# An antibody Fv against a HEAT repeat protein: design review

The binder covered a mostly helical surface, rich in acidic and amide side chains, near the C-terminal end of a HEAT repeat domain-containing protein from a candidate division KSB1 bacterium. Every structure and every effect on binding described here was computed, and none was measured.

Target sequence: MKKNNWRFVFAAIVLLGLFPLHGQATQRSAASVVKEPRKLSTVLRNYNNCLRAEVEGVVESAIFHTIILRLKAPQEDYSKLIAELQRLSFAAGNPRLRYQAFLGATLLANAEQFLDAGQSEHLQTFTDDRRVEFFAEIATLLENQFADL

Starting Fv: VH: DVQLQESGPSLVKPSQTLSLTCSVTGDSISSGKWSWIRKFPGNRLEYMGFVKFNRGTSYNPSLKSRISITRDTSKNQYYLDLNSVTTEDTATYYCANGGLSYWGQGTLVTVSA VL: DIVLTQSPATLSVTPGNSVSLSCRASQSVSSILHWYQQKSHESPRLLIKYAKFLNSGIPSRFSGSGSGTDFTLSINSVETEDFGMYFCQQDYKAPITFGGGTKLEIK

In silico complex, binder last:
């Protein structure tokens, strides 16, 4: 909740007809715990749908937001998103999307092996309009790790 | 609060191995990266390398044939060994965490015949 | 290796005045540039992370700006405790490198 990319995610989901409009929870004290997990589960599912979109800008944005969510909420189950990013990394027609999907799959699976706390915090400051810088920094960070091998 | 402190000899003869210890309190070295940096006379800083939680290391290529960074998690200490030293290795040596936000006090090591 | 060139090498200032210190990288480091202060007989102290974010406990008279290759550390209303060495450091591409430093001294 501390990182403010939720507006973009909601807008993308609403544009695709996948996100229900916000309503206030009727069981706020107990339901806030249940509603938070359900909201996040719905967001994860909708990101997976956006990764399958035909519009490349939507796919690229979904890769960006999926990485940000993984850094903010590492406790969630990302196995389905990892599988979809892996598929995109070899199946997407656009080479840039294939590479971005590879970076995404790598970080979703193993962020803690590549990022210290400061690096993770820094990457979380990016907004969607800075995706080019974001992916360039991740690419260089992973390249540095491989050079150490 | 994290504290790091260097220890070891202050005088080393040429061709010998410079060996330093960093003792860490307030955090466990079993996670993260743990660095060595040195400062030459004339205020030039050089990043030497790190060791990380699974004993993985990264060394400055200028030192790769001579440097070894190791750790002992049971003592919460990590170590620098620099082989075959010359007078050009005279510097103040610092240990630091991976983000270089916590530094030891530094220890001057003089390499002299 | 990415070379960080700091200028000027020495900067003389009267307390109360403001100064700017320059760091130029030989190639882009994006925003992954940090600033350190080192006073005589002390270890380096992290001031600014990622070009512009103050480290915890650092006075607000310090600020940073820049991205890519050109970076600036600014000190508004220099205080007597601010004199010493200032270093920039990049962590964008291995190996990690430092600038040559700027000495801030009393005029």

Residues are numbered sequentially along each chain, without an antibody numbering scheme. Each variant was built on the parent, the best design up to that point, and compared with it.

## 1. Heavy-chain 52 and light-chain 32

Heavy-chain p.Lys52Tyr replaced a CDR-H2 lysine that grazed target Gln113 and Gln145, and light-chain p.Ile32Ser replaced a CDR-L1 isoleucine packed against target Glu137. The pair was predicted to be a setback. The variant had no reliable pose, so neither the lost charge nor the lost nonpolar surface could be singled out.

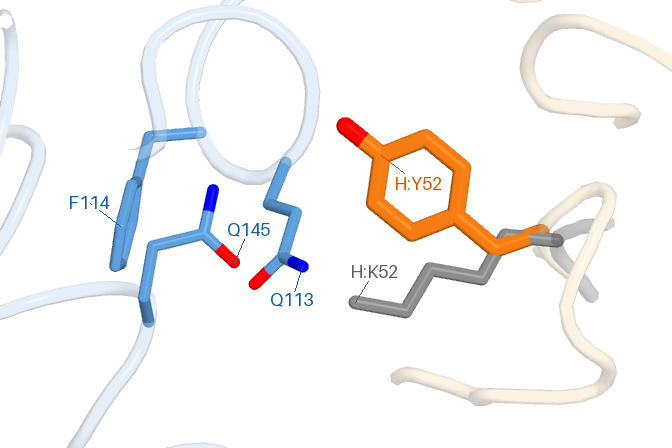
Heavy-chain p.Lys52Tyr, overlaid on the parent's pose near target Gln113, Phe114 and Gln145, with the old side chain gray, the new one orange and target residues blue. Dashes in these pictures mark polar contacts in a single prediction; a bond that most other predictions lack is treated as absent in the text.

## 2. Heavy-chain 33 and light-chain 92

Heavy-chain p.Lys33Tyr changed a CDR-H1 residue that brushed target Gln145. Light-chain p.Tyr92Ser removed a CDR-L3 ring that lay against target Glu137 and Thr140; the tyrosine also hydrogen-bonded to Thr140 and, through its backbone, to target Asn144. With both in place, the binder was expected to bind worse. It could not be placed with confidence. Serine probably could not replace the ring's broad contact, though the heavy-chain mutation may have contributed.

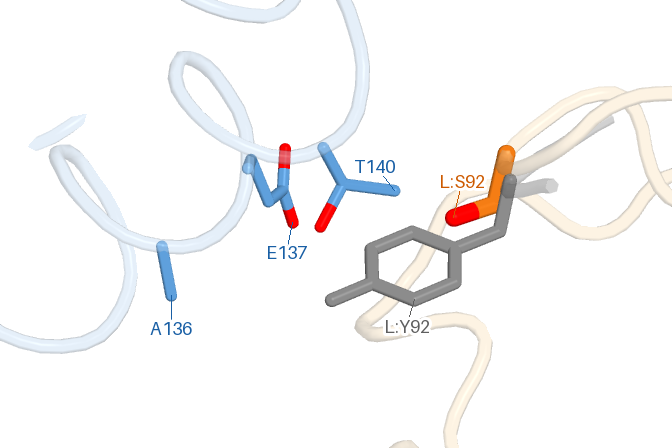
Light-chain p.Tyr92Ser, overlaid on the parent's pose near target Ala136, Glu137 and Thr140.

## 3. Light-chain 50 and 92

Light-chain p.Tyr50Asn replaced a CDR-L2 tyrosine that rested on target Gly118 and His122 and hydrogen-bonded to the Gly118 backbone. Light-chain p.Tyr92Leu replaced the ring on target Glu137 and Thr140. Together they lowered predicted affinity relative to the parent. No dependable pose emerged, perhaps because two flat contact surfaces had gone at once.

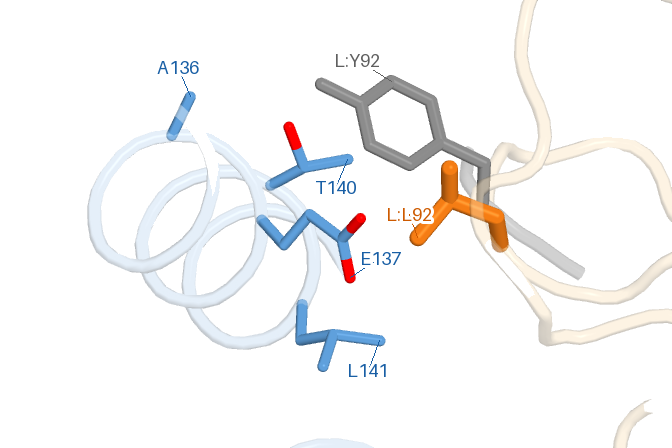
Light-chain p.Tyr92Leu with target Ala136, Glu137, Thr140 and Leu141.

## 4. Light-chain 30

Light-chain p.Ser30Tyr enlarged a CDR-L1 serine that touched and hydrogen-bonded to target Glu137. The computed result was a step backward. The pose was uncertain, but a plausible cause was that tyrosine holds its hydroxyl too far out to reproduce the serine's short bond to the carboxylate.

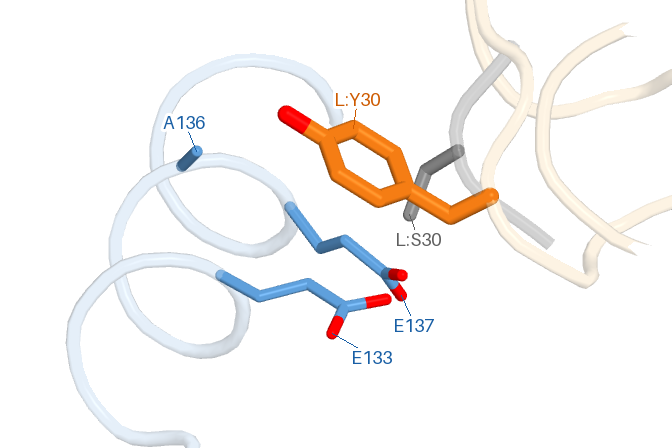
Light-chain p.Ser30Tyr with target Glu133, Ala136 and Glu137.

## 5. Heavy-chain 53 and light-chain 96

Heavy-chain p.Phe53Lys in CDR-H2 and light-chain p.Ile96Phe in CDR-L3 changed residues with no consistent target contact. With these mutations, the binder was predicted to bind far better, and it became the parent. Light-chain Phe96 now packed against target Asn144, while heavy-chain Lys53 still had no regular partner. The ring may have given the asparagine a surface to lie on, and the added positive charge may have suited the acidic surroundings, but their shares could not be separated.

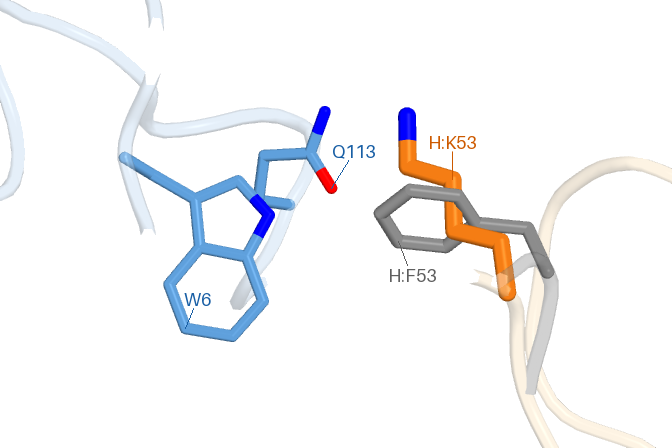
Heavy-chain p.Phe53Lys with target Trp6 and Gln113, the old binder overlaid on the new pose.

## 6. Light-chain 50

Light-chain p.Tyr50Gln removed the ring lying on target Gly118 and His122. It left the binder far weaker than the parent in the prediction. No trustworthy pose remained. Glycine leaves a helix surface open to a flat ring, and histidine pairs well with aromatics, so a flexible amide was probably a poor substitute, consistent with variant 3.

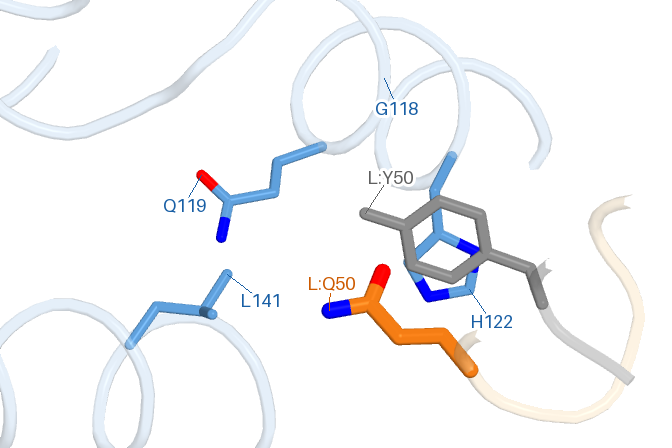
Light-chain p.Tyr50Gln with target Gly118, Gln119, His122 and Leu141.

## 7. Light-chain 32

Light-chain p.Ile32Val trimmed one carbon from a side chain packed against target Glu137. This was predicted to be an improvement, and the variant became the parent. Valine kept the same contact, so the contacts did not explain the gain. It may have fitted more comfortably while retaining the branched, nonpolar character that serine lacked in variant 1.

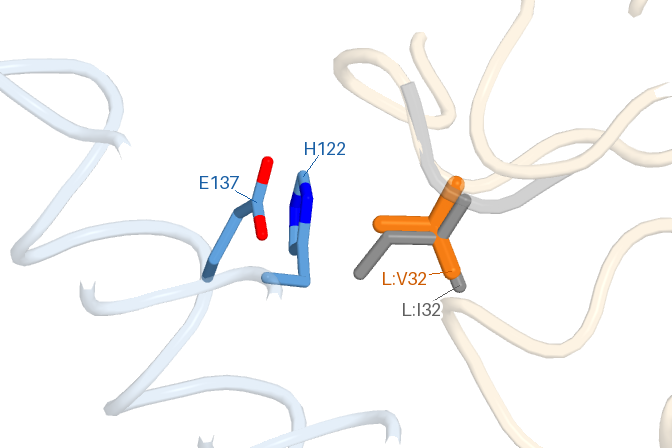
Light-chain p.Ile32Val with target His122 and Glu137.

## 8. Light-chain 30 and 92

Light-chain p.Ser30Tyr and p.Tyr92Phe altered the residues hydrogen-bonded to target Glu137 and Thr140, respectively. With both present, modelled binding was worse. Both side-chain bonds disappeared, although Phe92 kept its packing and its backbone bond to target Asn144. Tyr30 spread over target Glu133, Ala136 and Glu137, and light-chain Ser31 picked up a bond to Glu137. These gains apparently did not cover the losses.

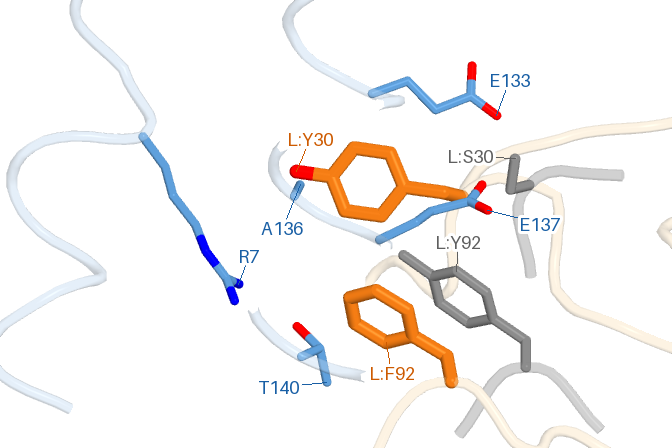
Light-chain p.Tyr92Phe and p.Ser30Tyr with target Arg7, Glu133, Ala136, Glu137 and Thr140.

## 9. Light-chain 30

Light-chain p.Ser30Tyr, alone on the current parent, again replaced the serine bonded to target Glu137. It reduced expected affinity. Tyr30 covered target Glu133, Ala136 and Glu137, and light-chain Ser31 bonded to Glu137, just as in variant 8. This mutation was therefore enough to account for that earlier decline, and a larger footprint seemed worth less than the original hydrogen bond.

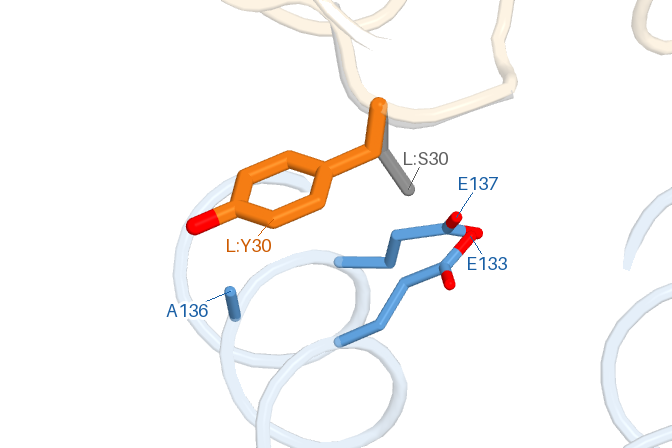
Light-chain p.Ser30Tyr alongside target Glu133, Ala136 and Glu137.

## 10. Heavy-chain 57 and light-chain 30

Heavy-chain p.Thr57Pro changed a CDR-H2 threonine in marginal contact with target Asp148, while light-chain p.Ser30Phe removed the hydroxyl bonded to target Glu137. The combination was a large predicted setback. Pro57 made no lasting contact. Phe30 lay across target Glu133, Ala136 and Glu137, with light-chain Ser31 bonding to Glu137. Beyond the loss of the Ser30 bond, proline may have strained the heavy-chain backbone.

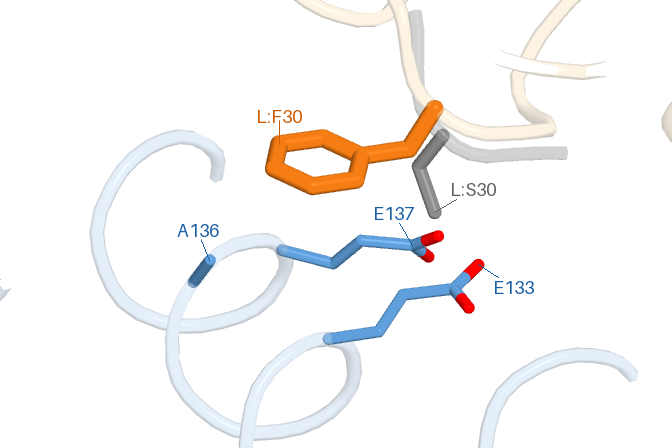
Light-chain p.Ser30Phe with target Glu133, Ala136 and Glu137.

## 11. Heavy-chain 58 and light-chain 31

Heavy-chain p.Ser58Glu and light-chain p.Ser31Arg put charges in place of serines that skimmed target Asp148 and Glu137, respectively. So changed, the binder was expected to bind much worse. Its position could not be established. Glutamate may have repelled Asp148, or arginine may have crowded the residues around Glu137 despite its complementary charge.

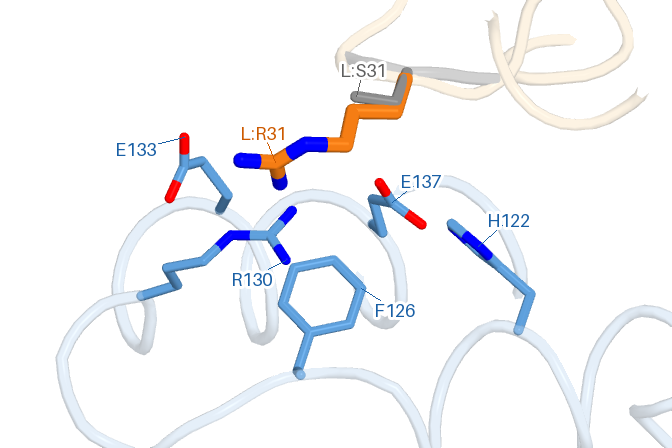
Light-chain p.Ser31Arg, overlaid on the parent's pose near target His122, Phe126, Arg130, Glu133 and Glu137.

## 12. Heavy-chain 33

Heavy-chain p.Lys33Asn shortened a lysine that, in this parent, lightly touched target Asp116 and Gln119. Predicted affinity stayed about level, and the parent was kept. Asn33 had no persistent contact. Heavy-chain Lys52 packed on target Gln145 and moved its hydrogen bond to that residue's backbone, and light-chain Phe96 settled against target Asn144, a contact not steady in this parent. Either Lys33 contributed little here or these adjustments offset its loss.

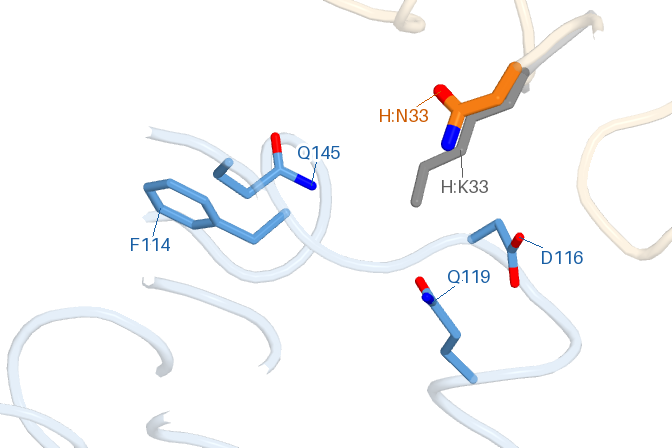
Heavy-chain p.Lys33Asn with target Phe114, Asp116, Gln119 and Gln145.

## 13. Heavy-chain 98 and light-chain 93

Heavy-chain p.Gly98Trp added bulk at a CDR-H3 position without a regular target contact, and light-chain p.Lys93Pro replaced a CDR-L3 lysine packed against target Thr140. The computed outcome was a major setback. No convincing pose was found. Proline may have distorted the loop between light-chain residues 92 and 94, whose backbones both bonded to target Asn144, or the rigid tryptophan may have fitted poorly.

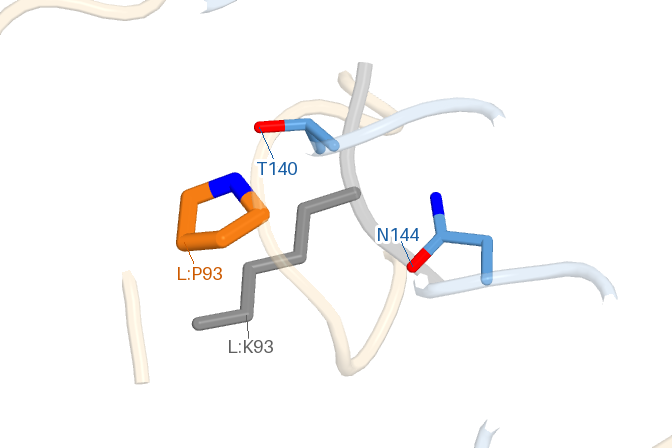
Light-chain p.Lys93Pro with target Thr140 and Asn144.

## 14. Light-chain 30

Light-chain p.Ser30Phe, this time alone, replaced the serine bonded to target Glu137. With it, the binder was modelled as binding worse. Phe30 covered target Glu133, Ala136 and Glu137 without a hydrogen bond, and light-chain Phe96 packed on target Asn144. A nonpolar ring seemed a poor partner for two carboxylates. The decline was smaller than in variant 10, suggesting that heavy-chain p.Thr57Pro had carried its own cost.

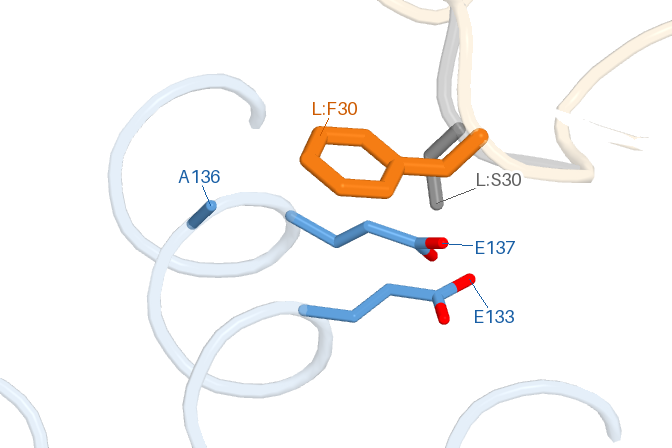
Light-chain p.Ser30Phe alongside target Glu133, Ala136 and Glu137.

## 15. Light-chain 30 and 94

Light-chain p.Ser30Met replaced the same serine at target Glu137. Light-chain p.Ala94Leu enlarged a CDR-L3 alanine that touched target Asn144 and bonded to it through the backbone. The pair sharply reduced predicted affinity. Both new side chains still packed against their partners, but both hydrogen bonds were gone. Methionine has no hydroxyl to offer, and leucine may have pushed the loop out of bonding range.

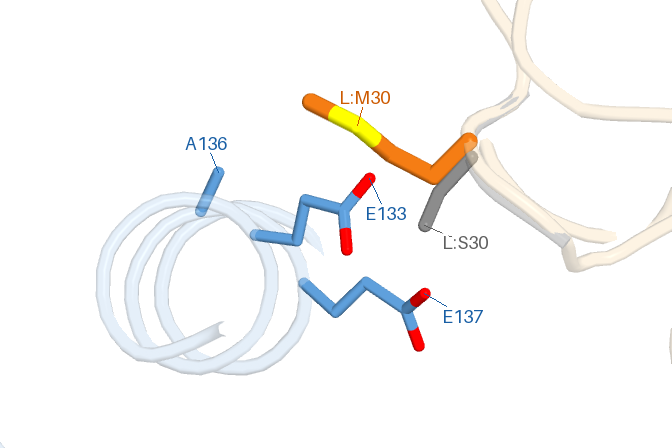
Light-chain p.Ser30Met with target Glu133, Ala136 and Glu137.

## 16. Heavy-chain 98 and light-chain 92

Heavy-chain p.Gly98Arg gave a side chain to the glycine that lacked a steady partner, and light-chain p.Tyr92Phe removed the hydroxyl from the ring on target Glu137 and Thr140. This was a predicted improvement, and the variant became the parent.

Arg98 formed a salt bridge with target Asp116. Three heavy-chain lysines gained hydrogen bonds to the target backbone: Lys33 to Phe114, Lys53 to Glu112, and Lys52 to Gln145, replacing its earlier bond to that residue. Phe92 lost the bond to Thr140 but kept its packing and its backbone bond to target Asn144. The salt bridge may have drawn the heavy chain into closer register, although neither mutation was tried alone.

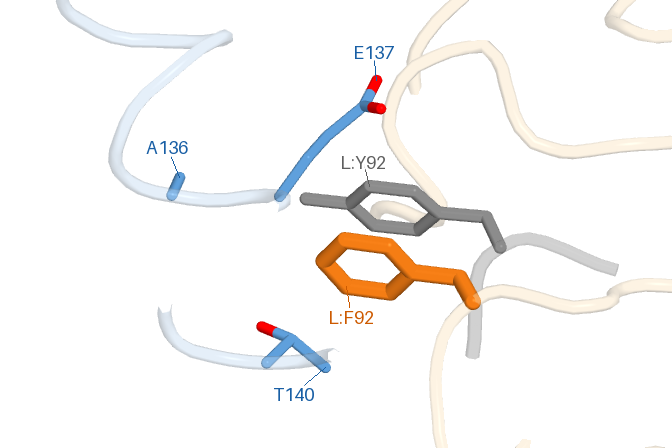
Light-chain p.Tyr92Phe with target Ala136, Glu137 and Thr140.

## 17. Heavy-chain 99 and light-chain 96

Heavy-chain p.Gly99Asn changed a CDR-H3 glycine that grazed target Asp116, and light-chain p.Phe96Asn removed the ring against target Asn144. With both in place, the binder was expected to bind far worse. Neither asparagine held a target contact, the pose shifted, and all three heavy-chain lysine bonds to the target backbone were lost. Losing either the ring's support or the glycine's flexibility could have unseated the binder.

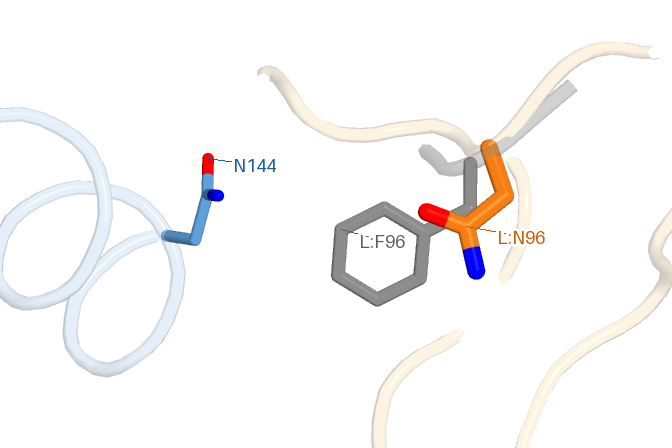
Light-chain p.Phe96Asn with target Asn144.

## What this target wanted from a binder

Variant 16 was the best design, with a confidently modelled interface and far better predicted binding than the start. It carried heavy-chain p.Phe53Lys and p.Gly98Arg and light-chain p.Ile32Val, p.Tyr92Phe and p.Ile96Phe.

Final Fv: VH: DVQLQESGPSLVKPSQTLSLTCSVTGDSISSGKWSWIRKFPGNRLEYMGFVKKNRGTSYNPSLKSRISITRDTSKNQYYLDLNSVTTEDTATYYCANRGLSYWGQGTLVTVSA VL: DIVLTQSPATLSVTPGNSVSLSCRASQSVSSVLHWYQQKSHESPRLLIKYAKFLNSGIPSRFSGSGSGTDFTLSINSVETEDFGMYFCQQDFKAPFTFGGGTKLEIK

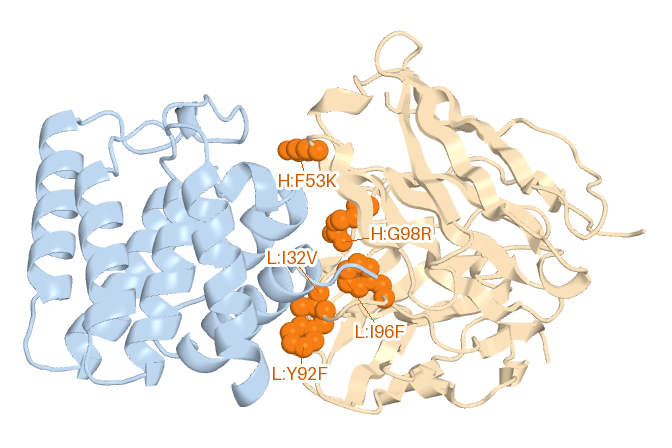
The final complex, with the target pale blue, the binder pale orange and side chains that differ from the start shown as orange spheres.

On the light chain, the predictions favored a small hydrogen-bonding serine at 30 and a compact valine at 32, both against target Glu137. They favored aromatic rings at 50 against target His122, at 92 across target Glu137 and Thr140, and at 96 against target Asn144. The hydroxyl at 92 appeared dispensable. Light-chain Lys93 rested on Thr140, and the small Ala94 joined Phe92 in holding Asn144 through backbone bonds.

On the heavy chain, the predictions favored long, positively charged side chains: Arg98 paired with target Asp116, and lysines at 33, 52 and 53 reaching the target backbone at Phe114, Gln145 and Glu112. These roles were not individually established, and Lys33 had been replaceable in an earlier parent.

The predictions most clearly disfavored large side chains at light-chain 30 and loss of the ring at light-chain 50. Paired mutations also suggested avoiding proline at heavy-chain 57 or light-chain 93, an acid near target Asp148, bulk at light-chain 94, and non-aromatic residues at light-chain 92 or 96.